# A nanobody against Lysinibacillus aconitate hydratase

A phenylalanine on a strand of Lysinibacillus aconitate hydratase marks this binding site. The starting nanobody surrounds it and a neighboring tyrosine, while its CDR3 loop runs along another target strand toward two helices.

Target sequence: MISFEQRRLLHKFVVYDMAVQSLQRDYKVIENLKMSKVYLPILDKLLDDISQECYNAKRLLAKDKIRVVKWEKKCEYFSDLTVATAGEDLVLTYANQALKTQVEKLLLSHQNK

Starting binder: EVQLVESGGGLVQPGGSLRLSCAASGFTLSDYYDSWVRQAPGKGLEWVAVIKGKDGSTDYVDSVKGRFTISRDNAKKSLYLQMNSLRAEDTAVYYCARFSDDDDPFGDLENVVRGQGTLVTVSS

Predicted structure:
């Protein structure tokens, strides 16, 4: 069992990590477009900003012996996240659309600054 | 605010059937999905069935496929779970859950907006 503050930090890491992965996938698509020179600097800035916060969250979780072990998509709608803790491992079942929406909100908030 | 009220639970013999209902208030159209989740005694929450809000597509956990049917009536703001061929392992408190931007700070089953639940007991 983890504290509420640890749960909030874990969730921040999950969303930021998914944002990094989404940006990395989009980068591969966009770099092949004819107008890539216009789009890639935007993705680079987003990646830099998000990756720094993702790394910081991961480091703080590690100090509390909290580590994401694996992410398993169970179906189109749900995925399981396995988390190692100082105690027993946790399995959190996430709604995939909720995480997608939170990642989108995160990215939109960083586009404005 | 969304409020969810589950009903239709009870005691039933193995092989029997029950139909669960969920009445939603404050309901608006959602691009997300509605789900039935259950909690067996001493266990964590397990999703059982899901229906996607826009296109009505459905899916089920393997243990209930072919026996349970989720349905939704948007005009009545209601979600249903038809449970047939019930087994002892289906004994649980059943909750309806709505996955939405507005009501879910984390997006996982333990923190999803759900009602108080309705108890289903399958026993001889």
């Amino acid at each position: 069992m983890i504290s509420f503050e640890q749960r909030r930090l874990l969730h921040k890491f999950v969303v930021y990590d998914m944002a990094v992965q989404s940006l990395q996938r989009d980068y591969k698509v966009i770099e092949n477009l004819k107008m890539s020179k216009v789009y890639l600097p935007i993705l680079d800035k987003l990646l830099d900003d998000i990756s720094q916060e993702c790394y910081n969250a991961k480091r703080l979780l590690a100090k509390d012996k909290i580590r994401v072990v694996k992410w398993e998509k169970k179906c189109e709608y749900f995925s399981d996240l396995t988390v190692a803790t100082a105690g027993e491992d946790l399995v959190l079942t996430y709604a995939n659309q909720a995480l997608k929406t939170q990642v989108e909100k995160l990215l939109l908030s960083h586009q404005n600054k | 605010e969304v409020q969810l009220v589950e009903s239709g639970g009870g005691l039933v013999q193995p092989g029997g059937s029950l139909r669960l209902s969920c009445a939603a208030s404050g309901f608006t159209l959602s691009d997300y999905y509605d789900s039935w989740v259950r909690q067996a005694p001493g266990k964590g929450l397990e999703w059982v069935a899901v229906i996607k809000g826009k296109d009505g597509s459905t899916d089920y956990v393997d243990s209930v496929k072919g026996r349970f049917t989720i349905s939704r009536d948007n005009a009545k703001k209601s979600l249903y779970l038809q449970m047939n061929s019930l087994r002892a392992e289906d004994t649980a408190v059943y909750y309806c859950a709505r996955f939405s931007d507005d009501d879910d700070p984390f997006g996982d089953l333990e923190n999803v907006v759900r009602g108080q639940g309705t108890l289903v007991t399958v026993s001889s």

All structures and outcomes here come from computation, not from measurement. Each variant mutates the binder and is compared with the baseline, the best design so far. Only improvements are carried forward.

## Tyr32Leu + Gly107Tyr

In CDR1, Tyr32 rests against target Gln97, Ala98 and Thr101; in CDR3, Gly107 forms a backbone hydrogen bond with target Ala95. The double mutant is predicted to bind more loosely than the baseline. No reliable pose emerges, and neither mutation can be blamed alone.

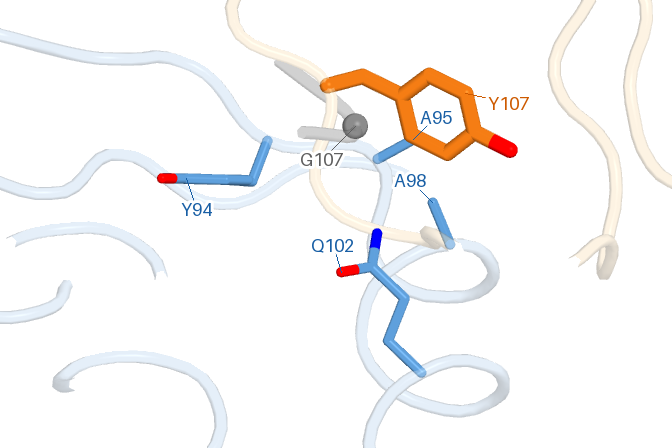
Gly107Tyr is overlaid on the earlier pose near target Tyr94, Ala95, Ala98 and Gln102, with the old residue gray, the new orange and the target blue. Dashes in these pictures mark polar contacts in a single prediction; the text follows the consensus of the predictions, so the two can differ.

## Ser35Val

Ser35 in CDR1 only grazes target Phe78. With valine, the modelled hold tightens, and this variant becomes the baseline. Valine packs against the ring, probably giving it a better nonpolar partner than a hydroxyl group.

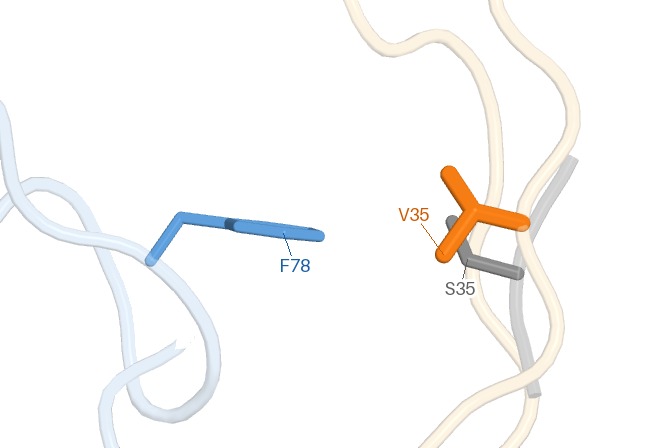
Ser35Val is shown beside target Phe78.

## Phe99Gln

Phe99 in CDR3 lies against target Phe78 and Ala95. Glutamine is a large predicted setback. The complex has no dependable pose, perhaps because a polar amide suits this nonpolar patch poorly.

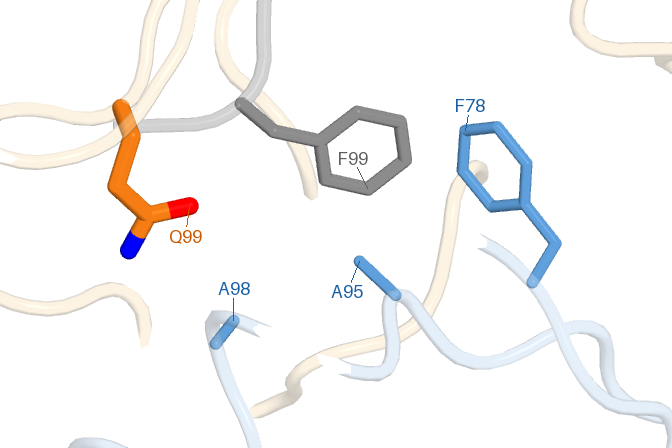
Phe99Gln is shown with target Phe78, Ala95 and Ala98.

## Tyr32Ser

Tyr32 covers target Gln97, Ala98 and Thr101, hydrogen-bonding to the last. Bearing serine, the binder is expected to bind less strongly. Serine keeps no steady contact and seems too short to reach the helix, although binder Asp101 now touches target Thr101.

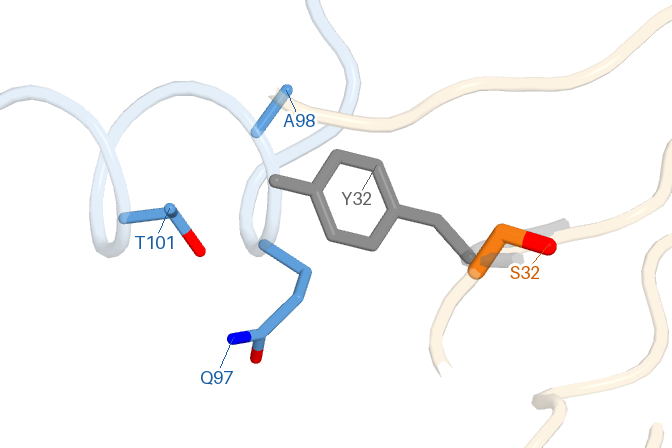
Tyr32Ser is shown with target Gln97, Ala98 and Thr101.

## Phe99Ile + Phe106Ile

Phe99 meets target Phe78 and Ala95, while Phe106, also in CDR3, meets target Phe4, Arg7, Arg8 and His11. For this variant, predicted binding is far worse. The pose is uncertain; lost aromatic packing is a plausible cause, but the two effects are not separated here.

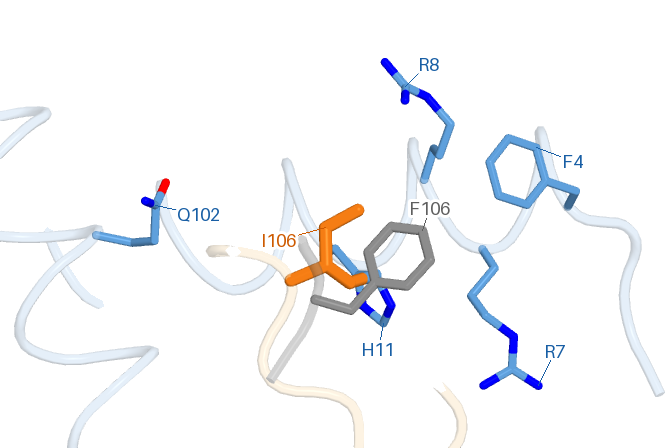
Phe106Ile is shown with target Phe4, Arg7, Arg8 and His11.

## Gly107Ala

Alanine replaces the glycine whose backbone bonds to target Ala95. The computed grip loosens. The bond survives, alanine touches target Ala98 and Leu99, and binder Pro105 gains a backbone bond to target Gln102, but binder Asp108 leaves target Tyr94. Despite adding contacts, the methyl group may distort the loop.

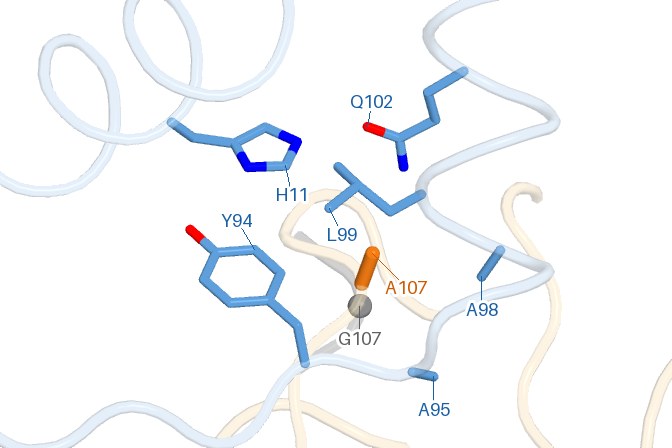
Gly107Ala is shown with target Tyr94, Ala95, Ala98 and Leu99.

## Asp101Tyr

Asp101 in CDR3 forms a salt bridge with target Lys105. The tyrosine variant is predicted to be looser than the baseline. The ring reaches target Gln97 and binder Asp102 takes over the bridge, but binder Tyr32 loses its packing on the helix, which may explain the cost.

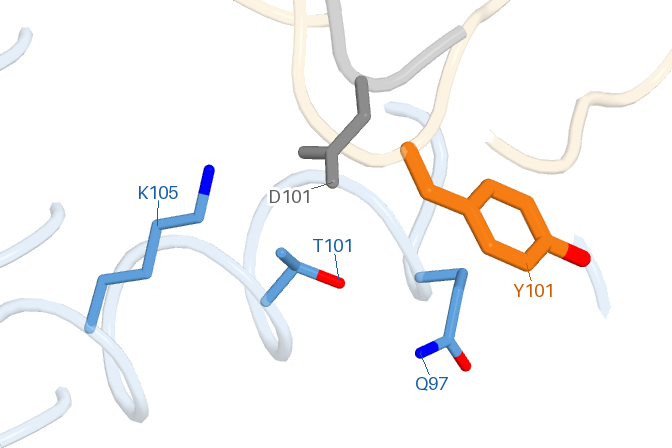
Asp101Tyr is shown with target Gln97, Thr101 and Lys105.

## Phe99Met

Phe99 presses on target Phe78 and Ala95. With methionine, the modelled hold loosens. Only a glancing contact with target Ala95 remains, suggesting that a flexible hydrophobic chain cannot replace the ring's broad face.

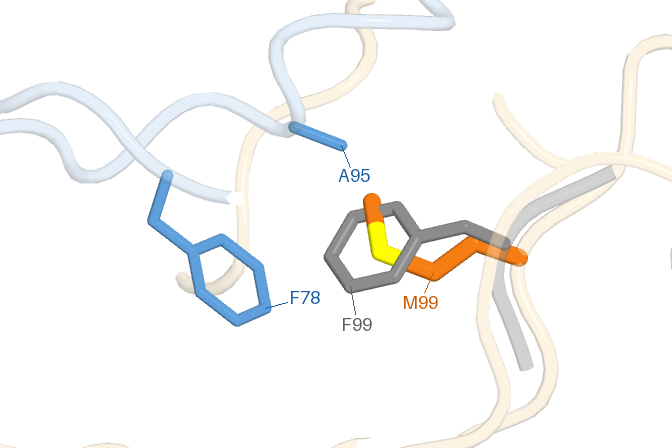
Phe99Met is shown with target Phe78 and Ala95.

## Leu109Thr

Leu109 in CDR3 packs against target Thr93, and their backbones share a hydrogen bond. Threonine is a large computed setback. No trustworthy pose results; leucine's side chain may be needed to support the backbone pairing.

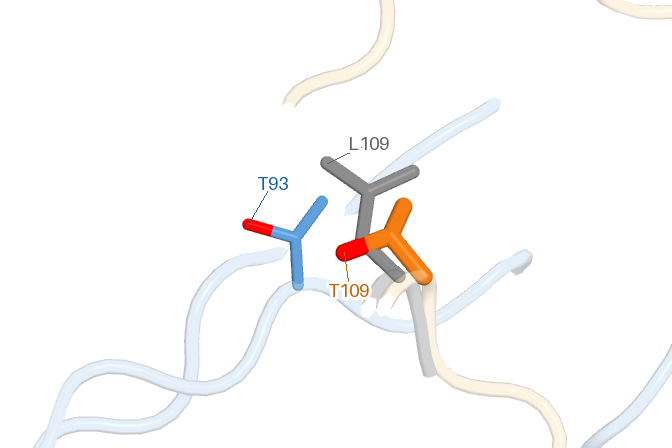
Leu109Thr is shown beside target Thr93.

## Phe99Lys

Lysine replaces the ring that contacts target Phe78 and Ala95. The binder is then expected to bind far less strongly. Its placement is unresolved, but burying a charge against these nonpolar residues would probably be costly.

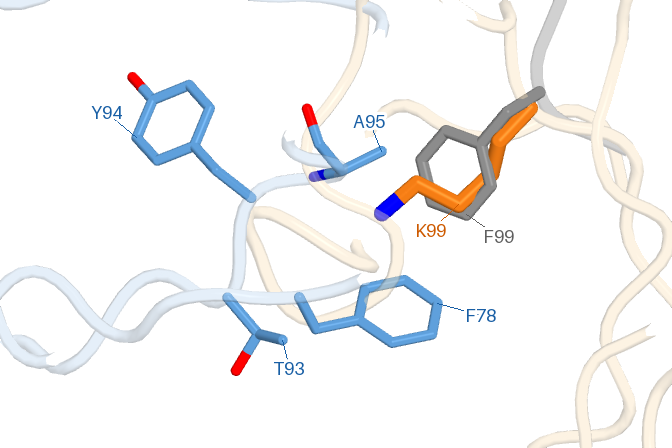
Phe99Lys is overlaid on the earlier pose near target Phe78, Thr93, Tyr94 and Ala95.

## Phe99Ile

Isoleucine now replaces Phe99, the partner of target Phe78 and Ala95, with no second mutation. Predicted binding is far worse, again without a reliable pose. This mutation alone thus suffices for a large loss, perhaps because its branched shape fits poorly where a flat ring sat.

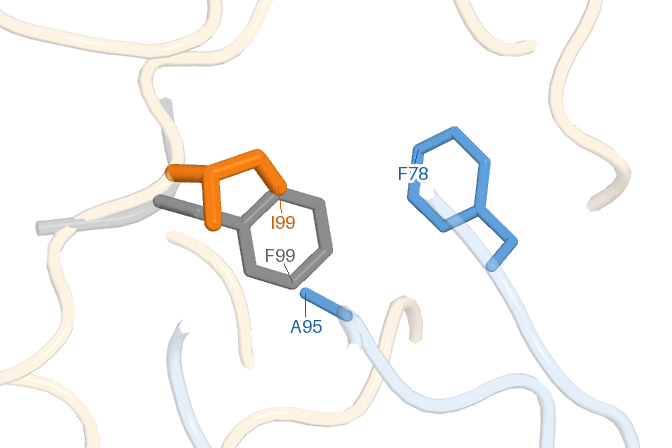
Phe99Ile is shown with target Phe78 and Ala95.

## Asp31Tyr + Asp108Leu

Asp31 in CDR1 has no stable target contact; Asp108 in CDR3 forms a salt bridge with target Arg7 and touches target Tyr94. The computed grip tightens, and both mutations enter the baseline.

Tyr31 makes no lasting contact, whereas Leu108 packs against target His11 and Tyr94. Binder Pro105 gains a backbone bond to target Gln102, and binder Phe106 exchanges target Phe4 for Val15 and Gln102. Binder Tyr32 loses target Thr101, and binder Asp101 loses its salt bridge. Nonpolar packing around Leu108 plausibly outweighs the lost charge pairs, though neither mutation is tested alone.

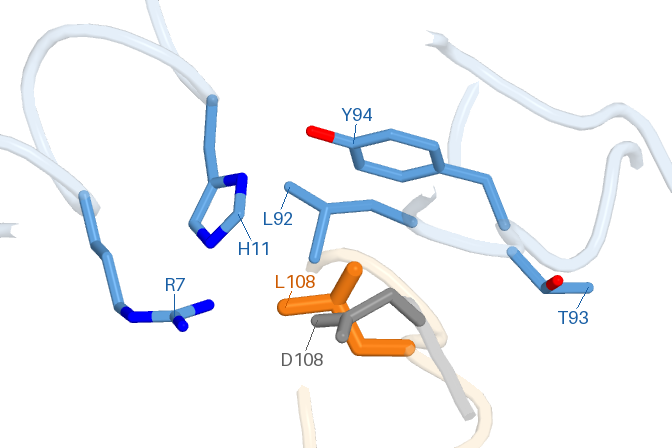
Asp108Leu is shown with target Arg7, His11 and Tyr94.

## Phe106Tyr

Phe106 now sits among target His11, Val15, Tyr94 and Gln102. The tyrosine variant is predicted to be tighter and becomes the baseline. Its partners are unchanged, so the contacts do not explain the gain; a hydroxyl may simply suit these partly polar surroundings.

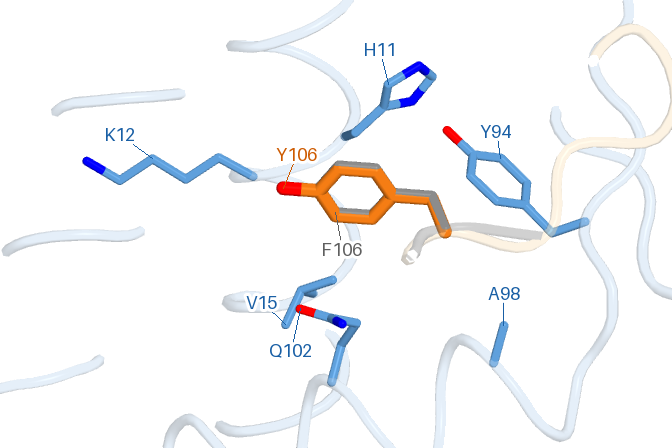
Phe106Tyr is shown with target His11, Val15, Tyr94 and Gln102.

## Asp101Glu + Leu108Arg

Asp101 brushes target Thr101, and Leu108 lies on target His11 and Tyr94. With both mutations, the modelled hold loosens greatly. Yet Glu101 forms a salt bridge with target Lys105, and Arg108 keeps leucine's partners while hydrogen-bonding to target His11. These contacts leave the loss unexplained, though a positive charge near target Arg7 might contribute.

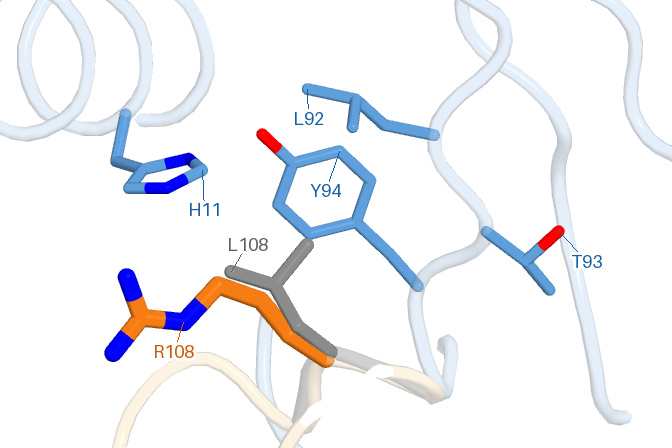
Leu108Arg is shown with target His11, Leu92, Thr93 and Tyr94.

## Pro105Thr

The backbone of Pro105 in CDR3 hydrogen-bonds to target Gln102. Threonine is a predicted setback and makes no steady contact. Binder Tyr106 takes over the backbone bond and meets target Arg8, but stops packing against target Val15, Tyr94 and Gln102. Proline probably shapes the loop that seats this ring.

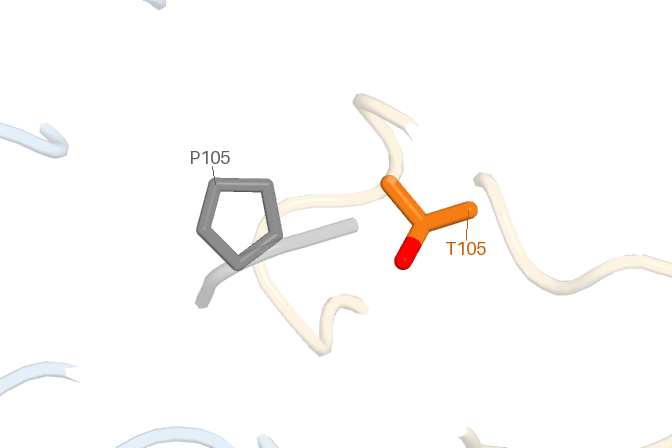
Pro105Thr is shown with the old binder overlaid on the new pose and no target residue near enough to draw.

## Asp101Asn

Asp101 makes only slight contact with target Thr101. Bearing asparagine, the binder is expected to bind about as strongly, and the baseline keeps aspartate. The light contact persists, suggesting that the charge matters little in this baseline.

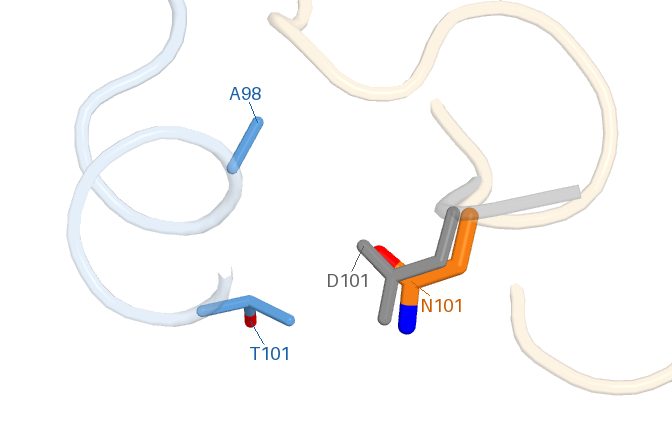
Asp101Asn is shown with target Ala98 and Thr101.

## Tyr33Phe + Ser57Trp

Tyr33 in CDR1 hydrogen-bonds to the backbones of target Tyr77 and Gln97, packing against both and against target Phe78 and Ala95. Ser57 in CDR2 also bonds to target Tyr77. For this variant, predicted binding is far worse. Phe33 retains most of the packing and Trp57 merely skims target Tyr77. The lost hydrogen bonds are a likely cause, though each mutation's share is unknown.

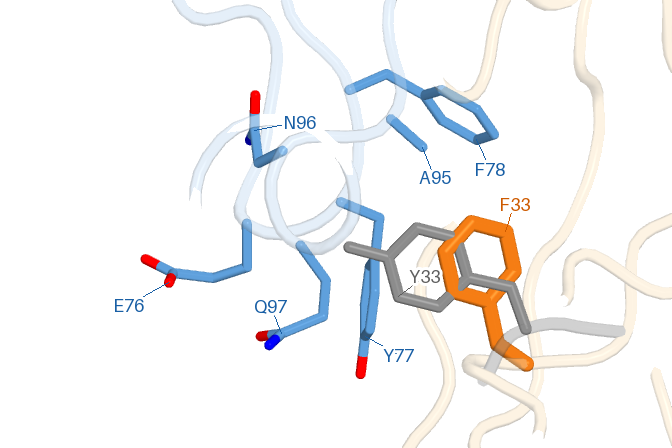
Tyr33Phe is shown with target Tyr77, Phe78, Ala95 and Gln97.

## Pro105Leu + Tyr106Ile

Pro105 bonds to target Gln102, while Tyr106 nestles among target His11, Val15, Tyr94 and Gln102. Replacing both sharply loosens the computed grip. Leu105 meets target Arg8 and His11, Ile106 contacts only target Gln102, and binder Leu108 trades target His11 for Leu92. Together, the mutations seem to rearrange the loop without replacing the ring's packing.

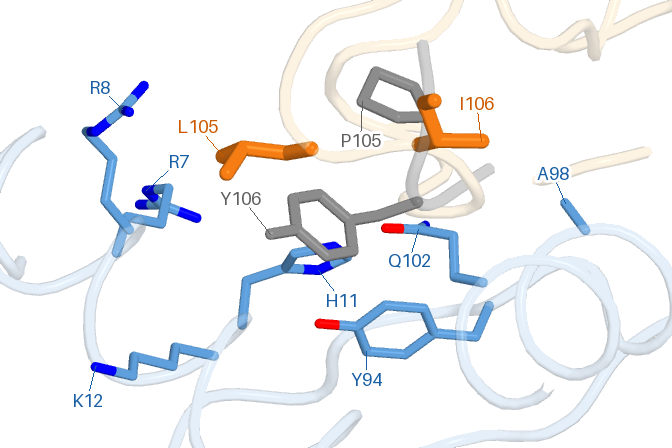
Pro105Leu + Tyr106Ile is shown with target Arg8, His11, Tyr94 and Gln102.

## Leu108Thr

Leu108 rests on target His11 and Tyr94. The threonine variant is predicted to be looser than the baseline. Thr108 hydrogen-bonds to target Arg7 and touches target Thr93 and Tyr94, while binder Tyr106 loses its packing with target Val15, Tyr94 and Gln102. New polar contacts, including a restored salt bridge from binder Asp101, apparently fail to compensate.

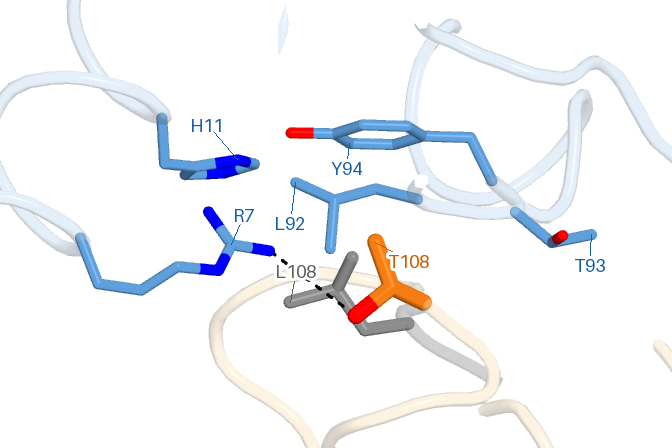
Leu108Thr is shown with target Arg7, His11, Thr93 and Tyr94.

## The resulting design

The best design carries Asp31Tyr + Ser35Val + Phe106Tyr + Asp108Leu. It is predicted to bind far better than the starting nanobody, and its interface is modelled with confidence.

Final sequence: EVQLVESGGGLVQPGGSLRLSCAASGFTLSYYYDVWVRQAPGKGLEWVAVIKGKDGSTDYVDSVKGRFTISRDNAKKSLYLQMNSLRAEDTAVYYCARFSDDDDPYGLLENVVRGQGTLVTVSS

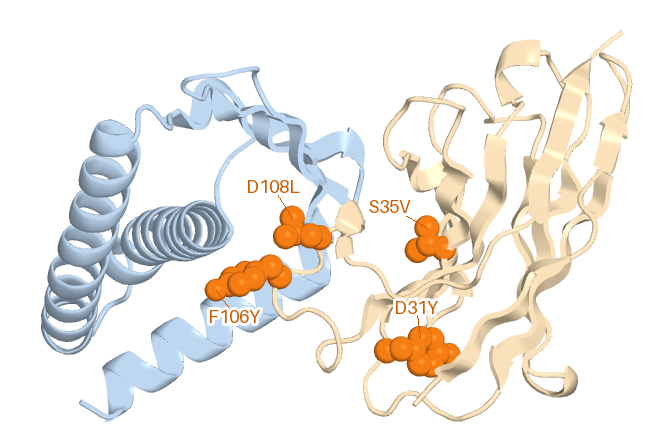
The final complex shows the target in pale blue and the binder in pale orange, with mutated side chains as orange spheres.

## What this target wants

Around target Phe78, the predictions favor a nonpolar enclosure built from binder Tyr33, Val35, Trp47, Val50 and Phe99. Position 99 appears to need its ring, since polar, charged and aliphatic replacements all fare worse. Nearby, the predictions favor keeping the hydroxyls of binder Tyr33 and Ser57, tested only together, and the reach of binder Tyr32 toward target Gln97 and Ala98.

In CDR3, they favor proline at 105, tyrosine at 106, glycine at 107 and leucines at 108 and 109. This stretch pairs with the backbone of target Thr93 and Ala95 and packs against target His11, Val15 and Tyr94, while binder Glu110 supplies a salt bridge to target Arg7.

Binder position 101 tolerates asparagine, but added bulk there or at 107 is disfavored. So is trading nonpolar packing for polar contacts, since several variants gain a hydrogen bond or salt bridge and still lose predicted binding strength.